# Redesigning a three-helix contact surface on guanylate kinase

The target is guanylate kinase, the enzyme that passes a phosphate from ATP to GMP, here in a version from the Terrabacteria group. The binder is a 71-residue minibinder.

Target sequence, guanylate kinase: MSIGRVVVLTGPSGVGKGTLLKAILSQHPEAFLSISATTRSPRPGEVDGQHYYFLSREEFQTKIAEQEFLEWAEFAGNLYGTPRSPVIEQVNLGRTVILEIELEGARQVRKTLPSARQVMLLPPSVEELERRIRERATEDEAAIARRLLQAQTEIGAAKEFDRCVINDQLDTAITALEAAIFS

Starting binder sequence: QKYYMDEEILKKLLRVAQLGERQGADEEALEEAVDALFQMTPEEARAYLKRKAEEDPDNEGLYNAFLKVLQ

The two are predicted to dock like this:
Amino acid sequence: MSIGRVVVLTGPSGVGKGTLLKAILSQHPEAFLSISATTRSPRPGEVDGQHYYFLSREEFQTKIAEQEFLEWAEFAGNLYGTPRSPVIEQVNLGRTVILEIELEGARQVRKTLPSARQVMLLPPSVEELERRIRERATEDEAAIARRLLQAQTEIGAAKEFDRCVINDQLDTAITALEAAIFS
Amino acid sequence: QKYYMDEEILKKLLRVAQLGERQGADEEALEEAVDALFQMTPEEARAYLKRKAEEDPDNEGLYNAFLKVLQ
């Protein structure tokens, strides 16, 4: 049995990252989406070990001190992170473990697991994105400014990543993302 | 086109939004808040977020996360 690998996937919200990832996971039984840990209480329908590992704040902080998180952050009064041990267990089973995390989490993983391949899903260039938004004439200037600043920030960080995939056309993006993850 | 607050602060607000989205925050509340904040001075944004926390308590954590950036 071959040893698996870890792939960090970072990309913009709302541009179809979930759709792309769902398609890839359905076609690749060797792929495994990592399960995050959190200190928040489960919502109705959430299952420990499936949606999140639900920890007390004390348990989470102990794991931070023991360096048992590949990355972690605080949001809305709760802690969230990617536990190291479950990821390594899946790697040892030969799986490609995908960490779907934001840019600051990816930067942490660069330090805590430098062997992980880092893939960035990017919008079109800032110029192309601006042209498309303005051609539709449906957005106010504040919304345009938000989208452009977000894109600029992501493109500016692209050099930190091992692979970049432009999410322009769905079919092409799926194929490119598969290659970035598995090749 | 001018922002109503410092660009570096706006980048931090976008980072909070990215974290919220990853953690399953209410996407409509999150998007509405971020779009509104891009049209506001820091003082206006703080007042807006405090009001939203009262009006929409189910998303209080989200609004407080944005408030932390502005303080």

Every structure and every binding outcome below is a computed estimate, not a measurement, and would need experiments to confirm it.

The site on the target is mixed. Phe75 and Ala73 offer a greasy patch on one side, and Leu149 offers another on a helix. Around them sit acidic residues (Glu71, Glu74, Glu102, Glu104) and basic ones (Arg43, Arg146). In the starting model, the binder meets this surface mainly with helix 1. Its Leu14 reaches the target's Arg146, Leu149 and Gln150, its Val16 and Leu19 cover Phe75, and its Arg22 forms salt bridges with Glu71 and Glu102. Helix 2 lies along the target's Arg146, while helix 4 adds Leu62 and Ala65 against Phe75 and pairs Lys68 with Glu74.

All edits are in the binder. Each was made on the best design so far, called the baseline, and was carried forward only if it was predicted to beat it.

**Round 1.** The first edit was p.Gly20Trp, on helix 1. Glycine has no side chain, and Gly20 made only slight contact with the target's Phe75. The edit was predicted to be strongly unfavorable for binding, so the baseline stayed as it was. The model could not place Trp20 reliably against the target, so its contacts cannot be read. A likely reason is size: the largest natural side chain was put where there had been none, close to the target's surface.

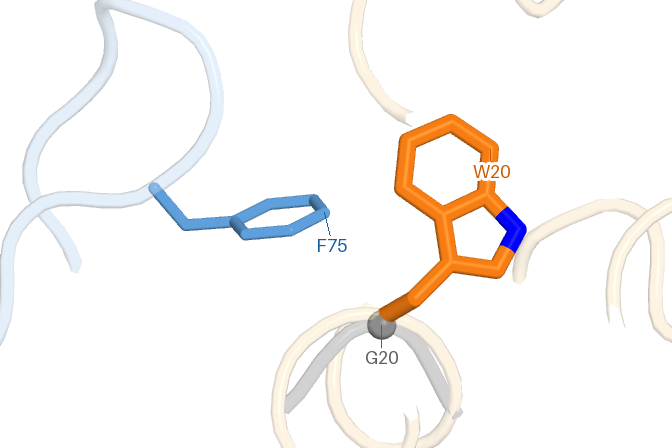
Gly20 replaced by Trp in the binder, near the target's Phe75; here and in the other close-ups the old side chain is gray, the new one orange and the target's residues blue. In every panel, a dashed line is a polar contact in that particular model; the discussion ignores those that don't recur across predictions.

**Round 2.** Next came p.Arg15Gln, also on helix 1. Arg15 rested against the target's Glu104, an opposite charge. Binding-wise, the p.Arg15Gln variant was predicted to be about the same, and the baseline was kept. Gln15 made only light contact with Glu104. Elsewhere, the binder's Arg22 gained a hydrogen bond to the target's Thr82, while Gln23 lost one to Tyr52 and Glu31 lost its salt bridge with Arg146. Arg15 formed no salt bridge in this baseline, which may be why removing its charge cost so little.

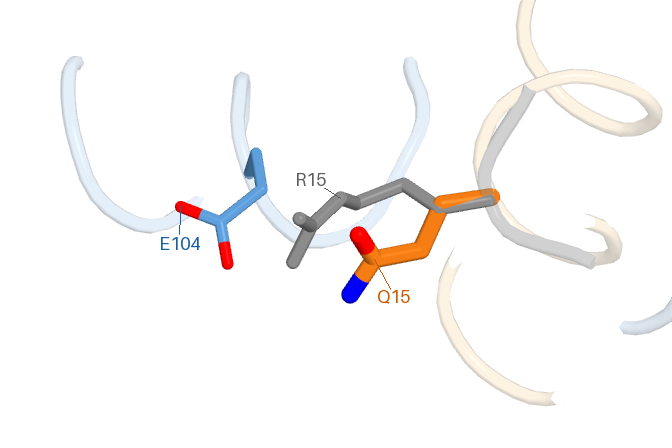
Arg15 replaced by Gln in the binder, beside the target's Glu104.

**Round 3.** The edit was p.Glu31Lys, on helix 2. Glu31 formed a salt bridge with the target's Arg146, and lysine reverses that charge. The complex between the target and the p.Glu31Lys variant was predicted to bind about as tightly as the baseline, which did not change. Lys31 sat near Arg146 with a matching positive charge, and the binder's Gln23 lost its hydrogen bond to the target's Tyr52. On paper that is a poor trade. One inference is that the original salt bridge contributed little to the predicted binding.

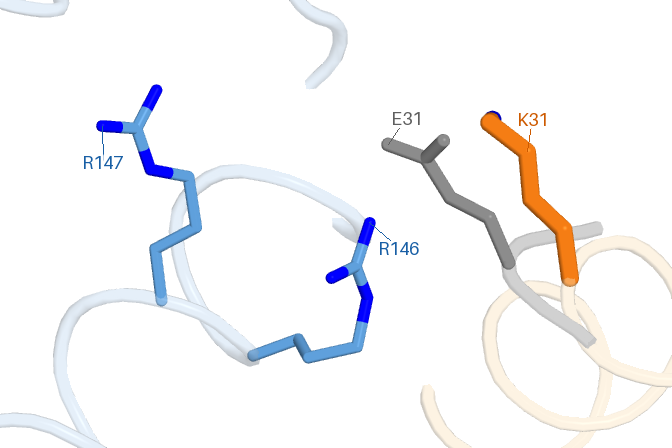
Glu31 replaced by Lys in the binder, facing the target's Arg146 and Arg147.

**Round 4.** The edit was p.Gln39Trp, further along helix 2. Gln39 lay against the target's Ala142, a small residue on a helix. The computed verdict on p.Gln39Trp was reduced binding, and the baseline stayed. Trp39 still touched Ala142, so the extra aromatic surface brought no new partner. Nearby, the binder's Asp35 came close to the target's Asp140, a like charge, and Glu31 lost its salt bridge with Arg146. The bulky ring may have pushed its neighbors into less suitable positions.

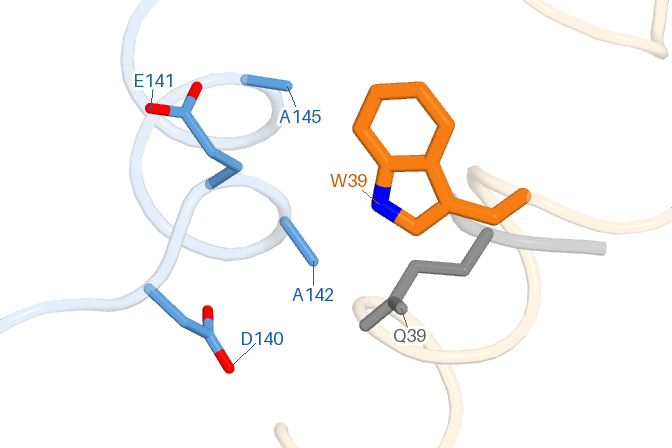
Gln39 replaced by Trp in the binder, near the target's Asp140, Glu141, Ala142 and Ala145.

**Round 5.** The edit was p.Leu14Ile, in the middle of helix 1. Leu14 touched the target's Arg146, Leu149 and Gln150. The two side chains have the same atoms, but isoleucine branches closer to the backbone. What p.Leu14Ile produced, where the target is concerned, was tighter predicted binding, and Ile14 joined the baseline. It met the same three target residues. Other contacts were actually lost: Glu21 with Ser13, Arg22 with Ile101, and the hydrogen bond from Gln23 to Tyr52. The contact list therefore does not explain the gain. A better match in shape is possible, but it is only a guess.

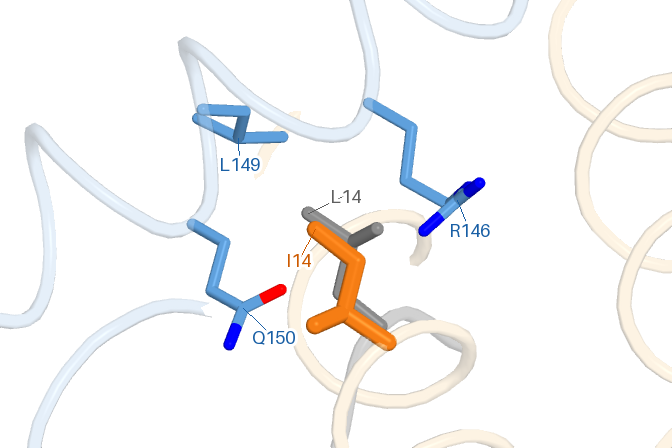
Leu14 replaced by Ile in the binder, against the target's Arg146, Leu149 and Gln150.

**Round 6.** With Ile14 in place, the edit was p.Val34Ile, on helix 2. Val34 sat against the target's Arg146. The edit was predicted to be favorable for binding, and Ile34 was carried forward too. It kept the contact with Arg146. Other binder residues gained partners: Arg22 touched Ile101, Gln23 hydrogen-bonded to Tyr52, and Lys68 formed a salt bridge with Glu74. Isoleucine is one carbon larger than valine, so it may cover the nonpolar part of the arginine side chain a little better.

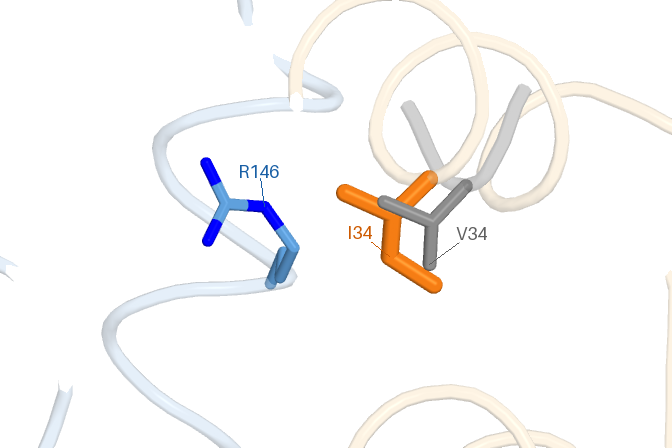
Val34 replaced by Ile in the binder, against the target's Arg146.

**Round 7.** The edit was p.Ala25Pro, in the loop after helix 1. Ala25 rested on the target's Phe75. Binding-wise, the p.Ala25Pro variant was predicted to be impaired, and the baseline held. Pro25 left Phe75 and only grazed Arg43. The binder's Val16 also lost Phe75, and Arg22 lost its salt bridge with Glu102 and its contact with Ile101. New backbone hydrogen bonds, from Arg22 to Tyr52 and from Gln23 to Arg40, did not make up for this in the prediction. Proline restricts the backbone, which may have disturbed this turn.

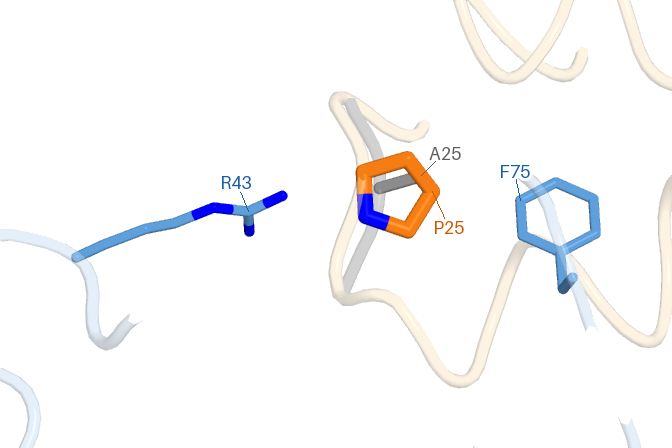
Ala25 replaced by Pro in the binder, near the target's Arg43 and Phe75.

**Round 8.** The edit was p.Leu62Met, on helix 4. Leu62 covered part of the target's Phe75. The complex between the target and the p.Leu62Met variant was predicted to bind about as tightly as the baseline, so Leu62 was kept. Met62 also lay against Phe75, though Gln23 of the binder lost its hydrogen bond to Tyr52. Both side chains are nonpolar and similar in size, which probably explains why the swap mattered so little.

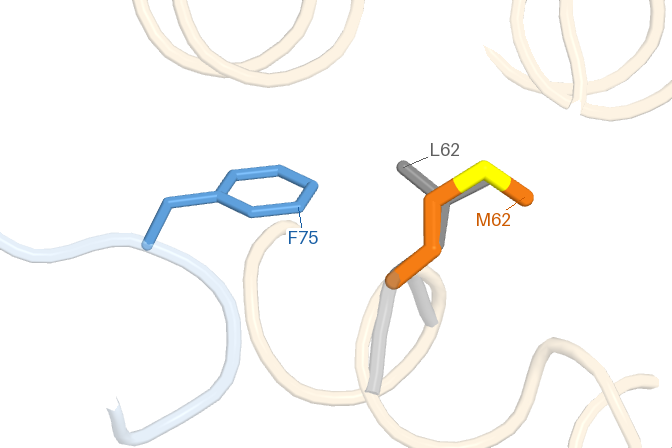
Leu62 replaced by Met in the binder, against the target's Phe75.

**Round 9.** The edit was p.Gly61Val, next door on helix 4. Gly61 came just within reach of the target's Ala76. The computed verdict on p.Gly61Val was reduced binding, and the baseline stayed. Val61 made firmer contact with Ala76, and the backbone of the binder's Arg22 gained a hydrogen bond to Tyr52. Since contacts were only gained, they do not account for the loss. Crowding from the added side chain is one possibility.

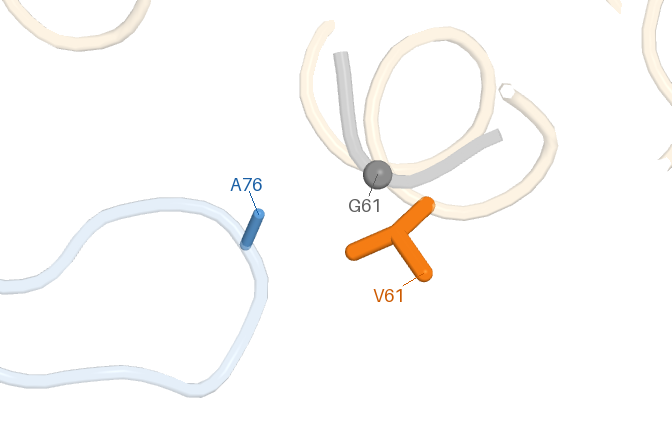
Gly61 replaced by Val in the binder, beside the target's Ala76.

**Round 10.** The edit was p.Lys11Met, on helix 1. Lys11 lay along the target's Leu149, and methionine is a nonpolar side chain of similar length. What p.Lys11Met produced, where the target is concerned, was weaker predicted binding, so Lys11 remained. Met11 touched Leu149 and also Thr153. Further away, the binder's Lys68 lost its salt bridge with Glu74 and Gln23 lost its hydrogen bond to Tyr52, while Arg22 gained one to Thr82. The direct contacts at position 11 do not explain the result, though the distant losses may have contributed.

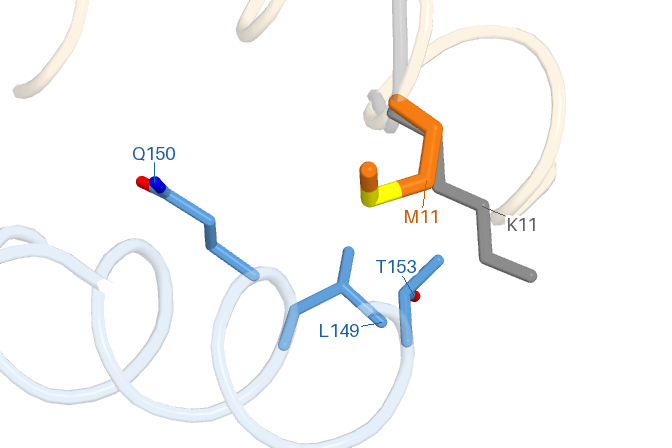
Lys11 replaced by Met in the binder, near the target's Leu149, Gln150 and Thr153.

**Round 11.** The edit was p.Ile14Leu, which put the original residue back at position 14 while keeping Ile34. Ile14 touched the target's Arg146, Leu149 and Gln150. The edit was predicted to be unfavorable for binding, and Ile14 stayed. Leu14 met the same three residues, while the binder's Arg15 lost a salt bridge with Glu102. This agrees with round 5: isoleucine was favored over leucine both before and after the change at position 34. The local contacts again do not show why.

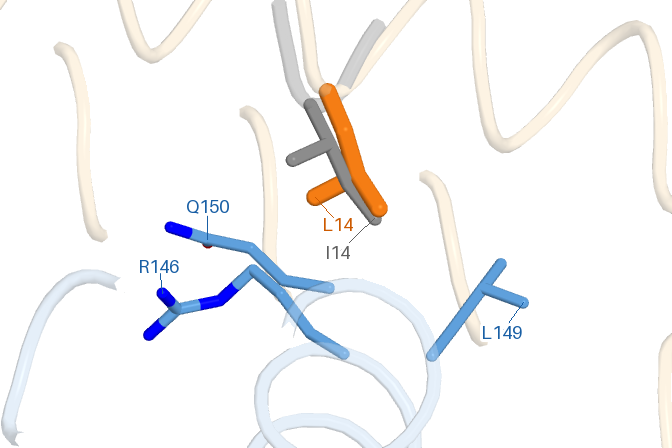
Ile14 replaced by Leu in the binder, against the target's Arg146, Leu149 and Gln150.

**Round 12.** The edit was p.Arg15Tyr, returning to a position seen in round 2. In the current baseline, Arg15 formed a salt bridge with the target's Glu102 and also touched Glu104. Binding-wise, the p.Arg15Tyr variant was predicted to be improved, and Tyr15 entered the baseline. It lay against both Glu102 and Glu104, without the salt bridge. Tyrosine's broad aromatic ring, with its polar hydroxyl, may offset the lost charge through wider contact. Glutamine, tried earlier on the starting design, kept only a light touch on Glu104 and brought no gain.

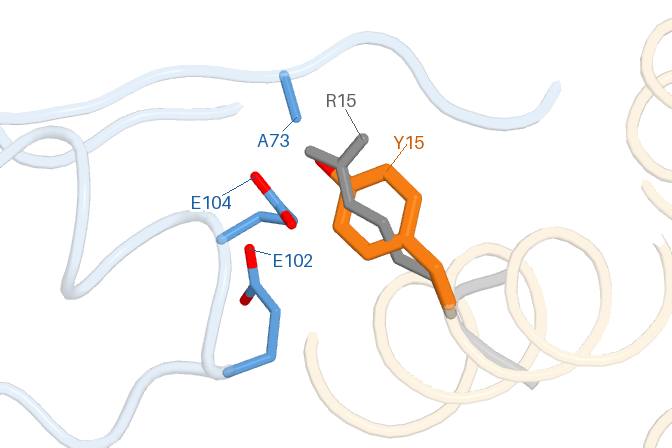
Arg15 replaced by Tyr in the binder, near the target's Ala73, Glu102 and Glu104.

**Round 13.** The edit was p.Gln23Met, at the end of helix 1. Gln23 touched the target's Tyr80, and its backbone hydrogen-bonded to Tyr52. The complex between the target and the p.Gln23Met variant was predicted to bind about as tightly as the baseline, which was kept. Met23 touched Phe75 as well as Tyr80, but the backbone hydrogen bond to Tyr52 was gone. Gaining nonpolar contact while losing a polar one may have roughly balanced out.

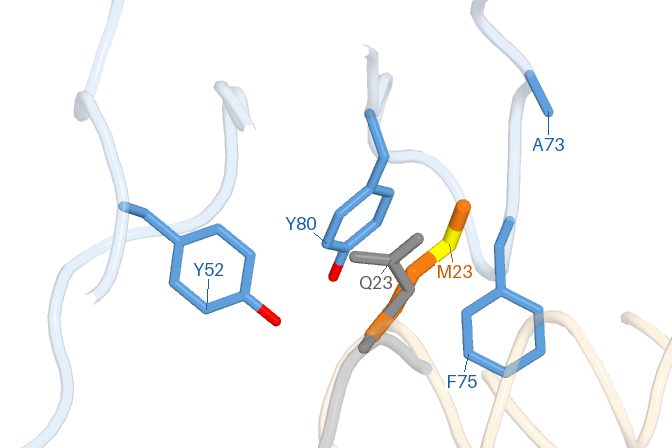
Gln23 replaced by Met in the binder, near the target's Tyr52, Ala73, Phe75 and Tyr80.

**Round 14.** The edit was p.Leu62Gln, back on helix 4. Leu62 was still covering the target's Phe75. The computed verdict on p.Leu62Gln was strongly reduced binding, and Leu62 stayed. Gln62 remained against Phe75, but on helix 1 the binder's Lys11 and Ile14 both lost Leu149, and Ile14 also lost Arg146. Tyr3 gained contacts with Ala142 and Ala145, plus a hydrogen bond to the backbone of Ala142. Glutamine's polar group is a poor partner for a phenylalanine ring, whereas nonpolar methionine had been tolerated here.

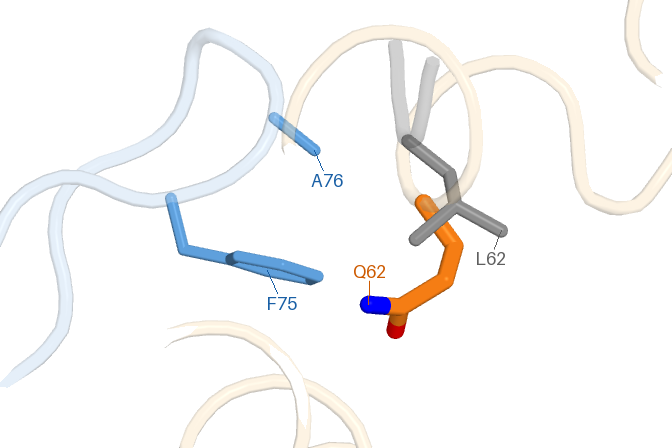
Leu62 replaced by Gln in the binder, near the target's Phe75 and Ala76.

**Round 15.** The edit was p.Ala17Lys, on helix 1. Ala17 had no lasting contact with the target. What p.Ala17Lys produced, where the target is concerned, was essentially unaltered predicted binding, and the baseline did not change. Lys17 reached the target's Arg146, which carries the same charge. Meanwhile, the binder's Glu31 regained its salt bridge with Arg146, and the backbone of Arg22 hydrogen-bonded to Tyr52. The added contacts may have been offset by the repulsion between like charges.

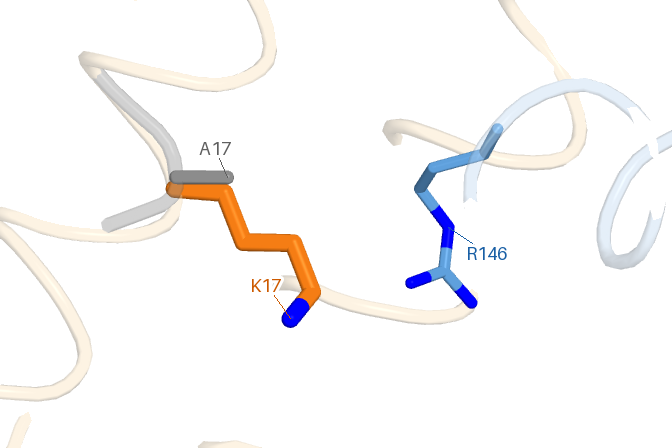
Ala17 replaced by Lys in the binder, near the target's Arg146.

**Round 16.** The edit was p.Ile14Glu, which put a negative charge at position 14. Ile14 touched the target's Arg146, Leu149 and Gln150. The edit was predicted to be strongly unfavorable for binding, and Ile14 was kept. Glu14 looked busy: it formed a salt bridge with Arg146 and hydrogen bonds to Ser13 and Gln150. It no longer touched Leu149, however. The likely lesson is that new polar bonds did not repay the loss of nonpolar contact.

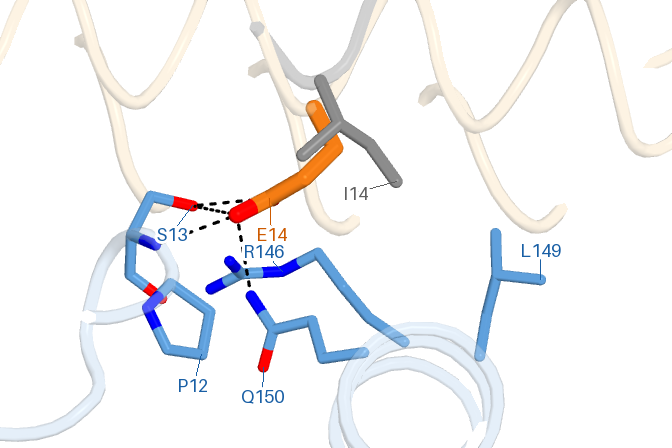
Ile14 replaced by Glu in the binder, near the target's Pro12, Ser13, Arg146, Leu149 and Gln150.

**Round 17.** The edit was p.Gly20Asn, at the position first seen in round 1. Gly20 again made only slight contact with the target's Phe75. Binding-wise, the p.Gly20Asn variant was predicted to be severely impaired, and Gly20 stayed. Asn20 did settle against Phe75, and the backbone of the binder's Arg22 gained a hydrogen bond to Tyr52, but Ala25 lost its contact with Phe75. With both asparagine and the much larger tryptophan disfavored, the position seems to have little tolerance for a side chain.

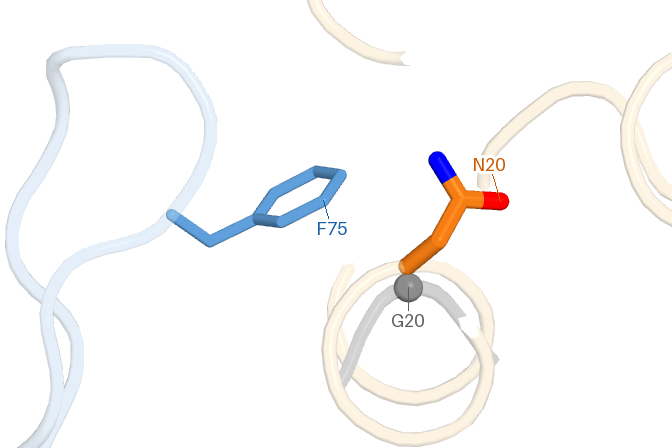
Gly20 replaced by Asn in the binder, against the target's Phe75.

The best design overall is therefore the baseline set in round 12, which carries p.Leu14Ile + p.Val34Ile + p.Arg15Tyr. It is predicted to bind far better than the starting design.

Final binder sequence: QKYYMDEEILKKLIYVAQLGERQGADEEALEEAIDALFQMTPEEARAYLKRKAEEDPDNEGLYNAFLKVLQ

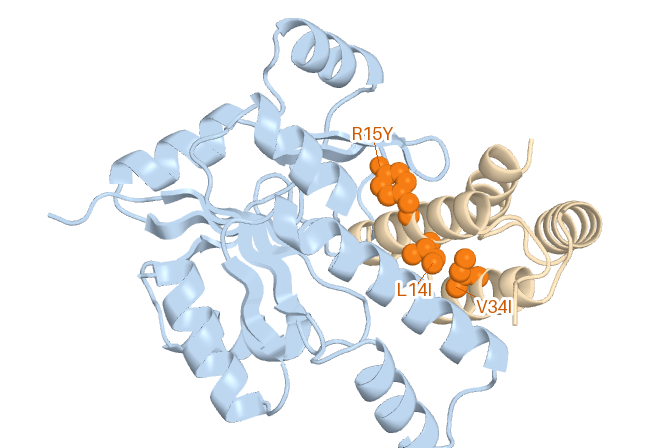
The whole final complex, with the target in pale blue, the binder in pale orange, and the side chains that differ from the start, at positions 14, 15 and 34, as orange spheres.

What does this target want from a binder? The predictions favor a helix 1 that stays nonpolar where it meets Leu149 and Phe75. Position 14 is the clearest case: isoleucine was preferred to leucine twice, and glutamate was strongly disfavored despite its new polar bonds. Position 62 also calls for a nonpolar side chain against Phe75, with leucine and methionine about equal and glutamine much worse. At position 34, isoleucine was favored over valine beside Arg146.

Near Glu102 and Glu104, position 15 does not need a positive charge. Tyrosine was favored there, and glutamine was neutral on the starting design. Arg22, which bridges Glu71 and Glu102 in the final model, and Lys68, which pairs with Glu74, look like sensible charge matches, but neither was edited, so their value is untested. Lysine at position 11 was preferred to methionine for reasons the contacts leave open.

The predictions also advise against added bulk in tight places. Glycine was favored at positions 20 and 61, alanine over proline at 25, and glutamine over tryptophan at 39. Positions 17, 23 and 31 were more forgiving of the single edit tried at each. Above all, a longer list of contacts was not a reliable guide: several edits gained contacts and were still predicted to bind less well.